# Binder design review: a Zierdtviridae helix-turn-helix DNA binding domain protein

Target sequence: MATTAALDARMADLTATADKYGWTVTRMGRMLLCERDGDHIGIDVSASTGTVTTATRERAGSGGYRTALTRCERDDVTGKPVPKLDTVRGWLAERR

Starting binder: SEFEEFLLEEELARFYLILMIVYKEAQKRGRKKLAEKIEAFYKSVEEERPSLTYEIFEKFYRKLEELIEELNQ

Here is the predicted structure of the unmutated complex.
Amino acid sequence: MATTAALDARMADLTATADKYGWTVTRMGRMLLCERDGDHIGIDVSASTGTVTTATRERAGSGGYRTALTRCERDDVTGKPVPKLDTVRGWLAERR
Amino acid sequence: SEFEEFLLEEELARFYLILMIVYKEAQKRGRKKLAEKIEAFYKSVEEERPSLTYEIFEKFYRKLEELIEELNQ
């Protein structure tokens, strides 16, 4: 299946979160672009599982996408990669 | 190699972010035909992604640059 209820549910959840924190959301297929105050967050979601597979951000004033984060951040306490969904939620919830 | 796969994955993530920005700008500027072209391009990228090589990615990047140029016309 190219799209699933899991994909649509994830997209709705991320869009609602983005709206809550004042982001403008654009969707193309399984991709979301969230924009706020010149910041950009790109979110790639698996069409089959609804898992966030890629998360990238570019902060305003960074000089373009070359400084975008393309990997999950690591938890300062455990040293393990933070799940991409949690990373995206953290980025969306950052203060303006 | 693992190193090459890591670099390609990172470059692909960056590619998608730019593609989404170009798509949003096309929509914002009322460029409906361009937005449709970008969406069709996105679908073709997804079809080739399982067999992604640097040669294929270079083709995607050149097409992205053409779309950016078209946006700025």
């Amino acid at each position: 299946m190219a799209t699933t209820a899991a994909l649509d549910a994830r997209m709705a959840d991320l869009t609602a979160t983005a709206d809550k924190y004042g982001w403008t959301v654009t969707r193309m297929g399984r991709m979301l672009l969230c924009e706020r105050d010149g910041d950009h967050i790109g979110i790639d979601v698996s069409a089959s599982t609804g898992t966030v597979t890629t998360a990238t951000r570019e902060r305003a004033g960074s000089g373009g996408y070359r400084t975008a984060l393309t990997r999950c951040e690591r938890d300062d306490v455990t040293g393990k990669p933070v799940p991409k969904l949690d990373t995206v939620r953290g980025w969306l919830a950052e203060r303006r | 190699s693992e190193f090459e796969e890591f670099l390609l994955e990172e470059e692909l993530a960056r590619f998608y972010l730019i593609l989404m920005i170009v798509y949003k700008e096309a929509q914002k500027r009322g460029r409906k035909k361009l937005a449709e072209k970008i969406e069709a391009f996105y679908k073709s990228v997804e079809e080739e992604r399982p067999s992604l090589t640097y040669e294929i990615f270079e083709k995607f990047y050149r097409k992205l640059e053409e779309l950016i140029e078209e946006l700025n016309q």

All structures and binding effects here are computed predictions that experiments would have to confirm.

## 1. F6E + R14K

In the binder's first helix, F6 lay against target R71 and R14 against target R66. The predicted effect was positive, and this became the working design. E6 met target C72, K14 kept R66, and the backbone of binder A13 gained a hydrogen bond to target T56. Glutamate may suit this arginine-rich area, though neither swap was tested alone.

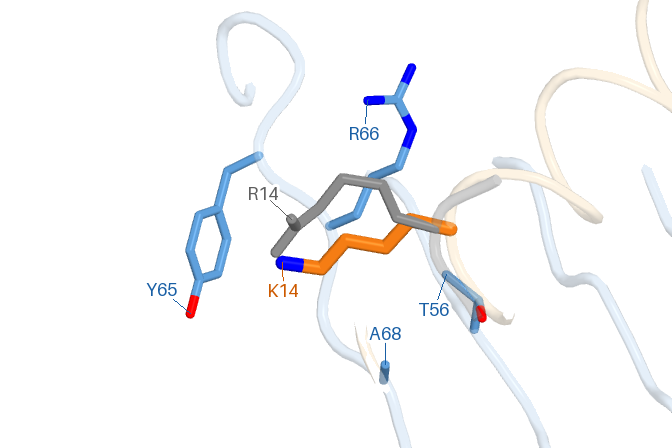
R14K beside target T56, R66 and A68, with the old side chain gray, the new one orange and target residues blue. Throughout, dashed lines are the polar contacts of just the one model drawn; only those that persist from model to model count as bonds in the text.

## 2. I21L + Y42W

Binder I21 touched target L33 and H40, while Y42, on the second helix, covered target M28 and M31. The pair had a strongly negative predicted effect and was dropped. L21 kept the same partners, and W42 also reached target M1, G29 and R30. The contacts leave the loss unexplained.

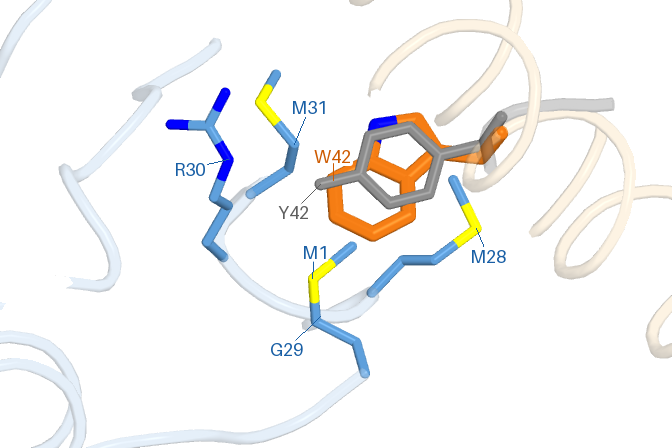
Y42W among target M1, M28, R30 and M31.

## 3. L17F + R49N

Binder L17 rested on target T56 and R66, and R49 sat near the like-charged target R30 and R71. The predicted effect was neutral, so the working design stood. F17 spread to target L33, H40 and neighbors, while N49 had no lasting partner. Losing binder A13's hydrogen bond may have offset the wider packing.

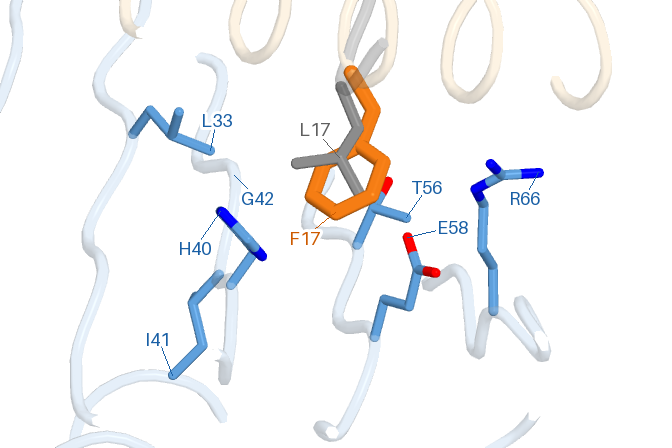
L17F with target L33, H40, T56 and R66.

## 4. L17N + K24F

Alongside L17's contacts with target T56 and R66, binder K24 touched target T26 and L33 and formed a salt bridge with E35. The prediction was sharply negative, and both swaps were discarded. The binder shifted, with N17 hydrogen-bonding to target T54 and F24 moving toward H40, I41 and G42. Removing the salt bridge may have released an anchor.

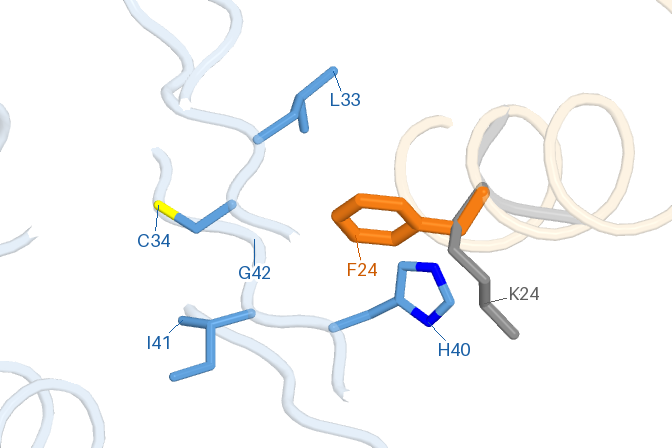
K24F near target L33, H40 and G42, with the old binder superimposed on the new pose.

## 5. K14E + L19I

Binder K14 contacted target R66, and L19 contacted target M28. These swaps were neutral in the prediction and were not kept. E14 stayed against R66, I19 only grazed M28, and binder Y42 gained a hydrogen bond to target R30. Charge at position 14 seemed to matter little.

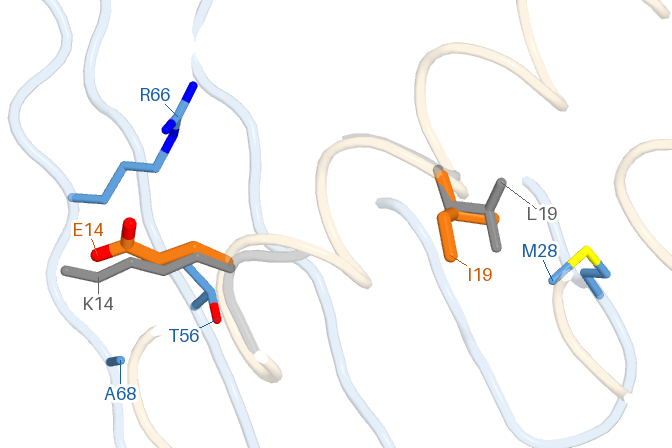
K14E and L19I with target M28, T56 and R66.

## 6. E10K + E46M

Binder E10 brushed target A68 and T70, while E46 formed a salt bridge with target R30. The predicted effect was negligible, leaving the working design unchanged. K10 met T70 and paired with target E73, and M46 lay against R30. One salt bridge may have compensated for the other.

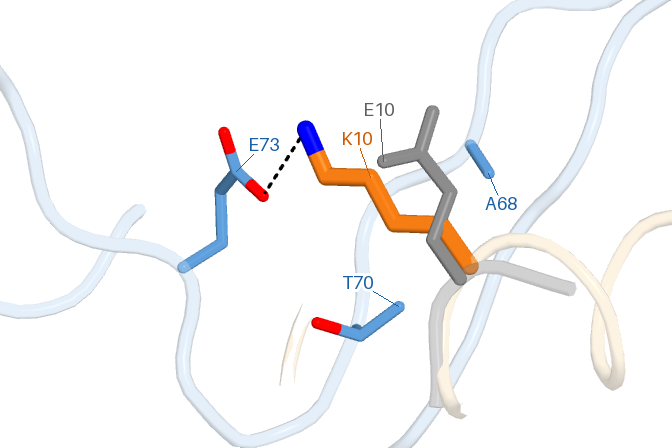
E10K near target A68, T70 and E73.

## 7. A13W + E46K

Binder A13 hydrogen-bonded to target T56 through its backbone, and E46 paired with target R30. A large negative effect was predicted, and the pair was rejected. No reliable binding arrangement emerged. Tryptophan probably crowded a close approach to the target's strand, and lysine may have repelled R30.

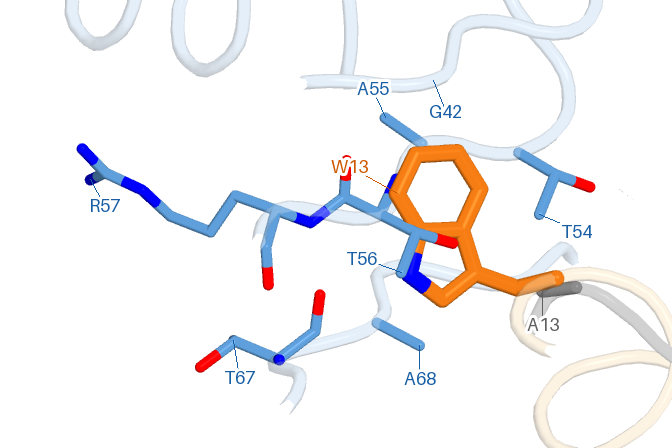
A13W near target T54, T56 and A68, with the variant superimposed on the earlier pose.

## 8. E10W + L17E

Binder E10 lightly touched target A68 and T70, and L17 lay on target T56 and R66. This step came out strongly negative in the prediction and was set aside. W10 met A68. E17 gained a hydrogen bond to T56 and a salt bridge with R66, but approached the like-charged target E58, and binder A13's hydrogen bond disappeared. Repulsion and the cost of shielding a charge from water may have outweighed the new bonds.

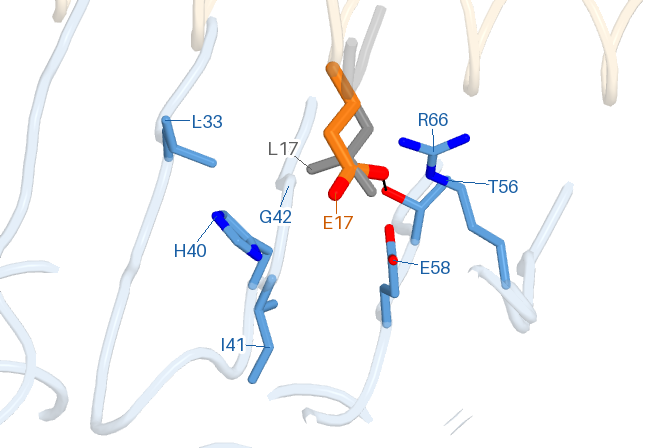
L17E among target T56, E58 and R66.

## 9. Y16L + V45I

Binder Y16 rested on target M31, while V45, on the second helix, had no consistent target partner. The predicted effect was positive, and both swaps entered the working design. L16 kept M31, and I45 remained off the interface. Binder Y42 gained a hydrogen bond to target R30, but that had also appeared in neutral step 5. Better fit against M31 or better packing within the binder is possible, but the contacts did not settle it.

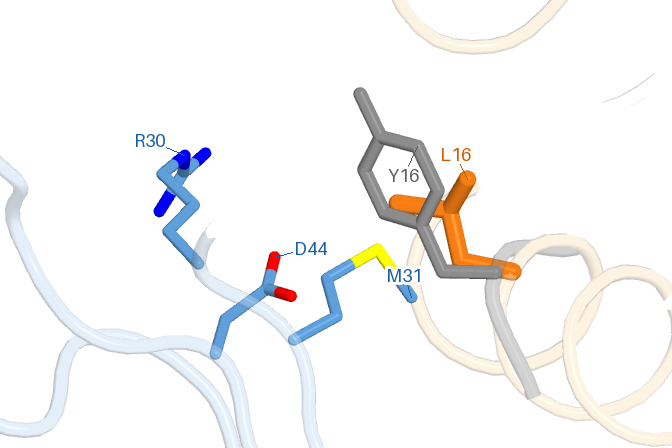
Y16L beside target R30, M31 and D44.

## 10. E9Y + I38L

Binder E9 touched target T70 and C72 and formed a salt bridge with R71, while I38 skimmed target M28. With a neutral predicted effect, neither swap was adopted. Y9 only brushed T70, L38 stayed marginal, and binder L19 regained contact with M28. The R71 salt bridge appeared dispensable.

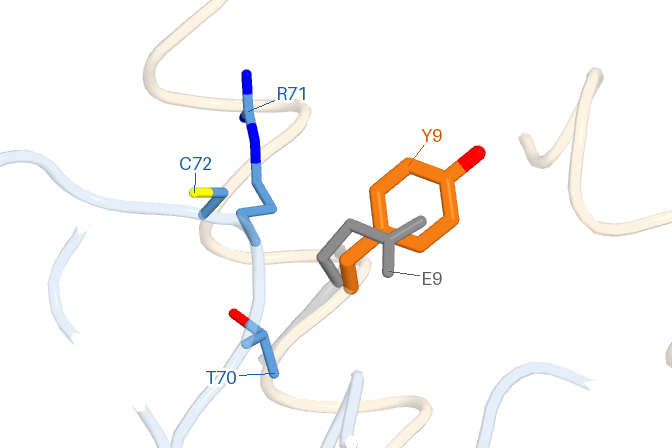
E9Y near target T70, R71 and C72.

## 11. E39I + R49Y

Binder E39 lay against target M28. R49, still near target R30 and R71, now had a salt bridge with target D44. The predicted effect was heavily negative, so the working design stayed. I39 hardly reached M28, Y49 leaned on R71, and binder M20 lost target T26. Since R49 had been replaced without net cost in step 3, weaker packing around M28 and T26, or tyrosine's bulk, seemed likelier causes than the lost charge.

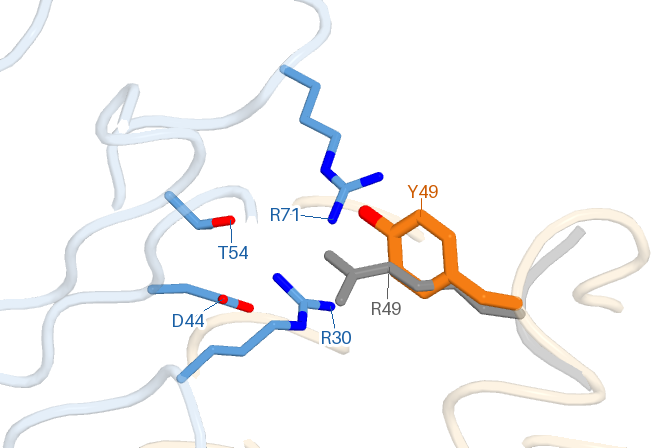
R49Y with target R30, D44 and R71.

## 12. Y23R + K24E

Binder Y23 covered target T26 and M28, next to K24 and its salt bridge with target E35. The prediction turned steeply negative, and the swaps were abandoned. The model could not place the binder with confidence. Glutamate would probably repel E35, while arginine would replace an aromatic surface with a charge.

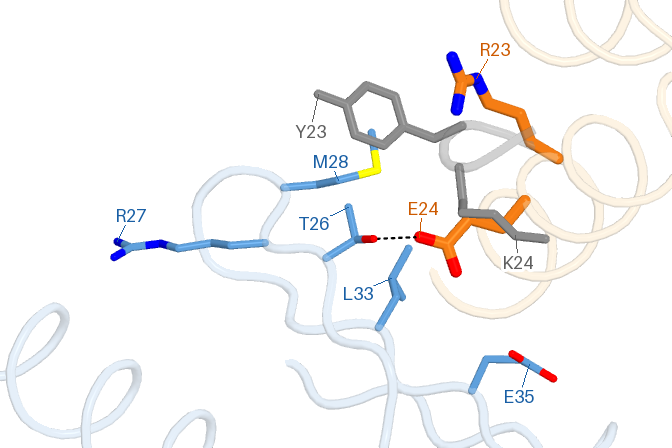
Y23R and K24E near target T26, M28 and E35.

## 13. I21T + K24I

Binder I21 contacted target L33 and H40, and K24 touched target T26, L33 and E35. Here the predicted effect was strongly negative, and nothing was carried forward. The binder found no dependable placement. Threonine offers less nonpolar surface and isoleucine cannot pair with E35, so either could have contributed.

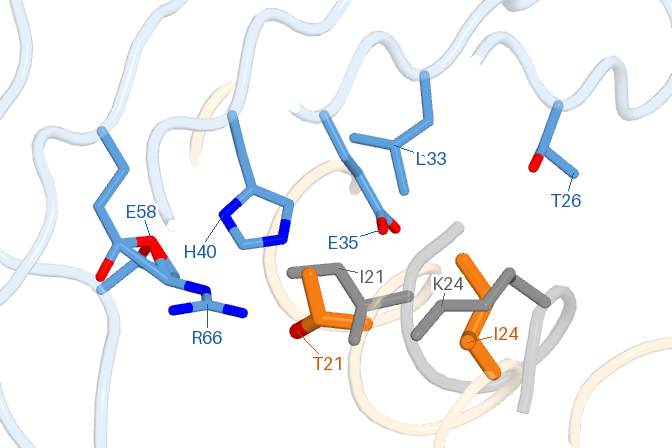
I21T and K24I near target L33, E35 and H40.

## 14. L17H + E46M

Binder L17 sat on target T56 and R66, and E46 paired with target R30. The predicted effect was negative by a wide margin, and the pair was dropped. H17 hydrogen-bonded to T56 and reached target H40 and I41, while M46 only skimmed R30 and D44. Binder Y42 lost its hydrogen bond to R30. E46M had been tolerated in step 6, which cast suspicion on the polar histidine, although K10 might have masked a cost there.

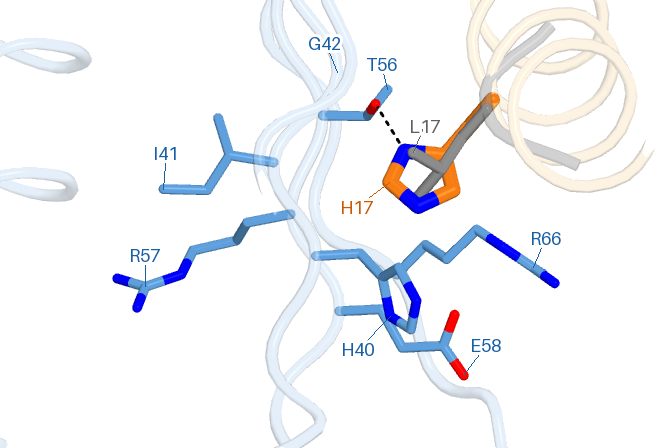
L17H among target H40, I41, T56 and R66.

## 15. E10Y + Y23Q

Binder E10 made slight contact with target A68 and T70, while Y23 lay across target T26 and M28. A large negative effect was predicted, and neither swap was retained. Y10 met A68, Q23 scarcely reached M28, and binder K24 lost its packing against target T26 and E35. The ring at 23 may have supported its neighbor, though an aromatic at 10 had also accompanied the loss in step 8.

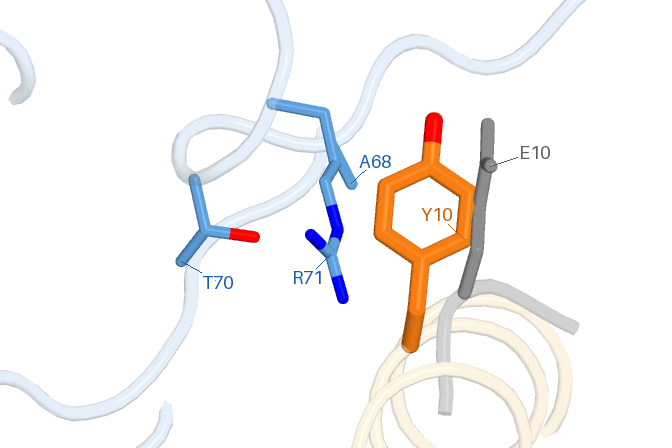
E10Y near target A68, T70 and R71.

## 16. K14F + K24R

Binder K14 touched target R66 and A68, while K24 touched target T26 and L33 and paired with E35. The predicted effect was positive, and both swaps were kept. F14 extended across target T56, R66, T67 and A68, as binder L17 withdrew from T56 and R66 and binder I18 from R66. R24 retained T26 and the E35 salt bridge. The ring plausibly took over that patch while arginine preserved the charge pairing, but their contributions were not separated.

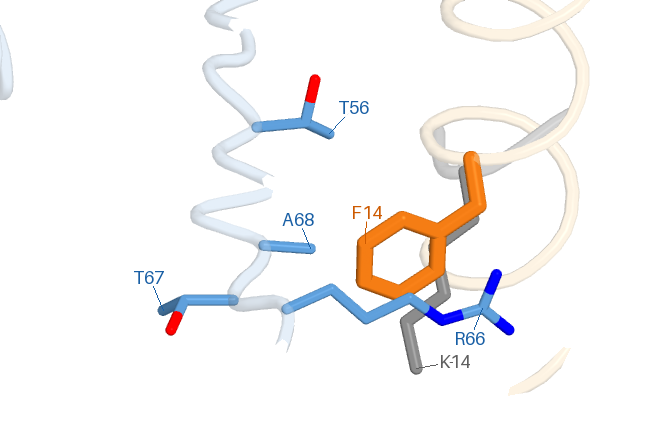
K14F against target T56, R66, T67 and A68.

## What this target wants

The design from step 16 was the best overall, with a confidently modelled interface and far better predicted binding than the start. It carried F6E, R14F (by way of lysine), Y16L, K24R and V45I.

Final binder: SEFEEELLEEELAFFLLILMIVYREAQKRGRKKLAEKIEAFYKSIEEERPSLTYEIFEKFYRKLEELIEELNQ

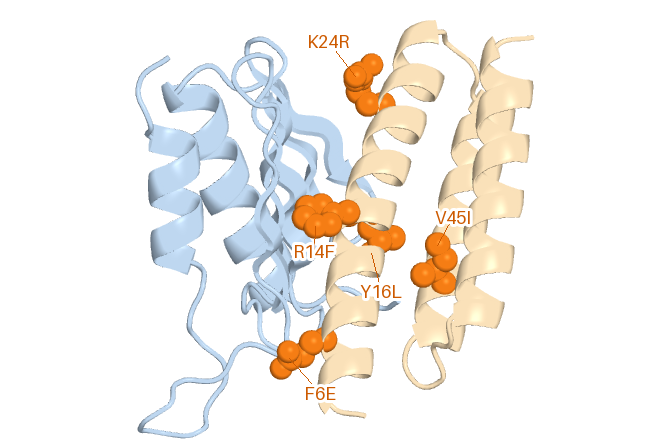
The final complex, with the target pale blue, the binder pale orange and side chains changed from the start as orange spheres.

The predictions favor a largely nonpolar first helix laid across the target's strands. Binder M20 sat centrally, against target T26, M28, M31, L32 and L33. Around it, F14 covered target T56 and R66 through A68, L16 met M31, L17 and I21 met H40, and Y23 covered T26 and M28. The second helix added E39 and Y42 against target M28, with Y42 and E46 also engaging R30.

They also favor a long, positive side chain at binder position 24 facing target E35, a small residue at 13, and a hydrophobic one at 17. Every step that removed the charge at 24, put a polar residue at 17, replaced I21 or Y23, or added an aromatic at 10 was strongly negative in the predictions, so these are the changes to avoid. Because all swaps came in pairs, these preferences remain inferences.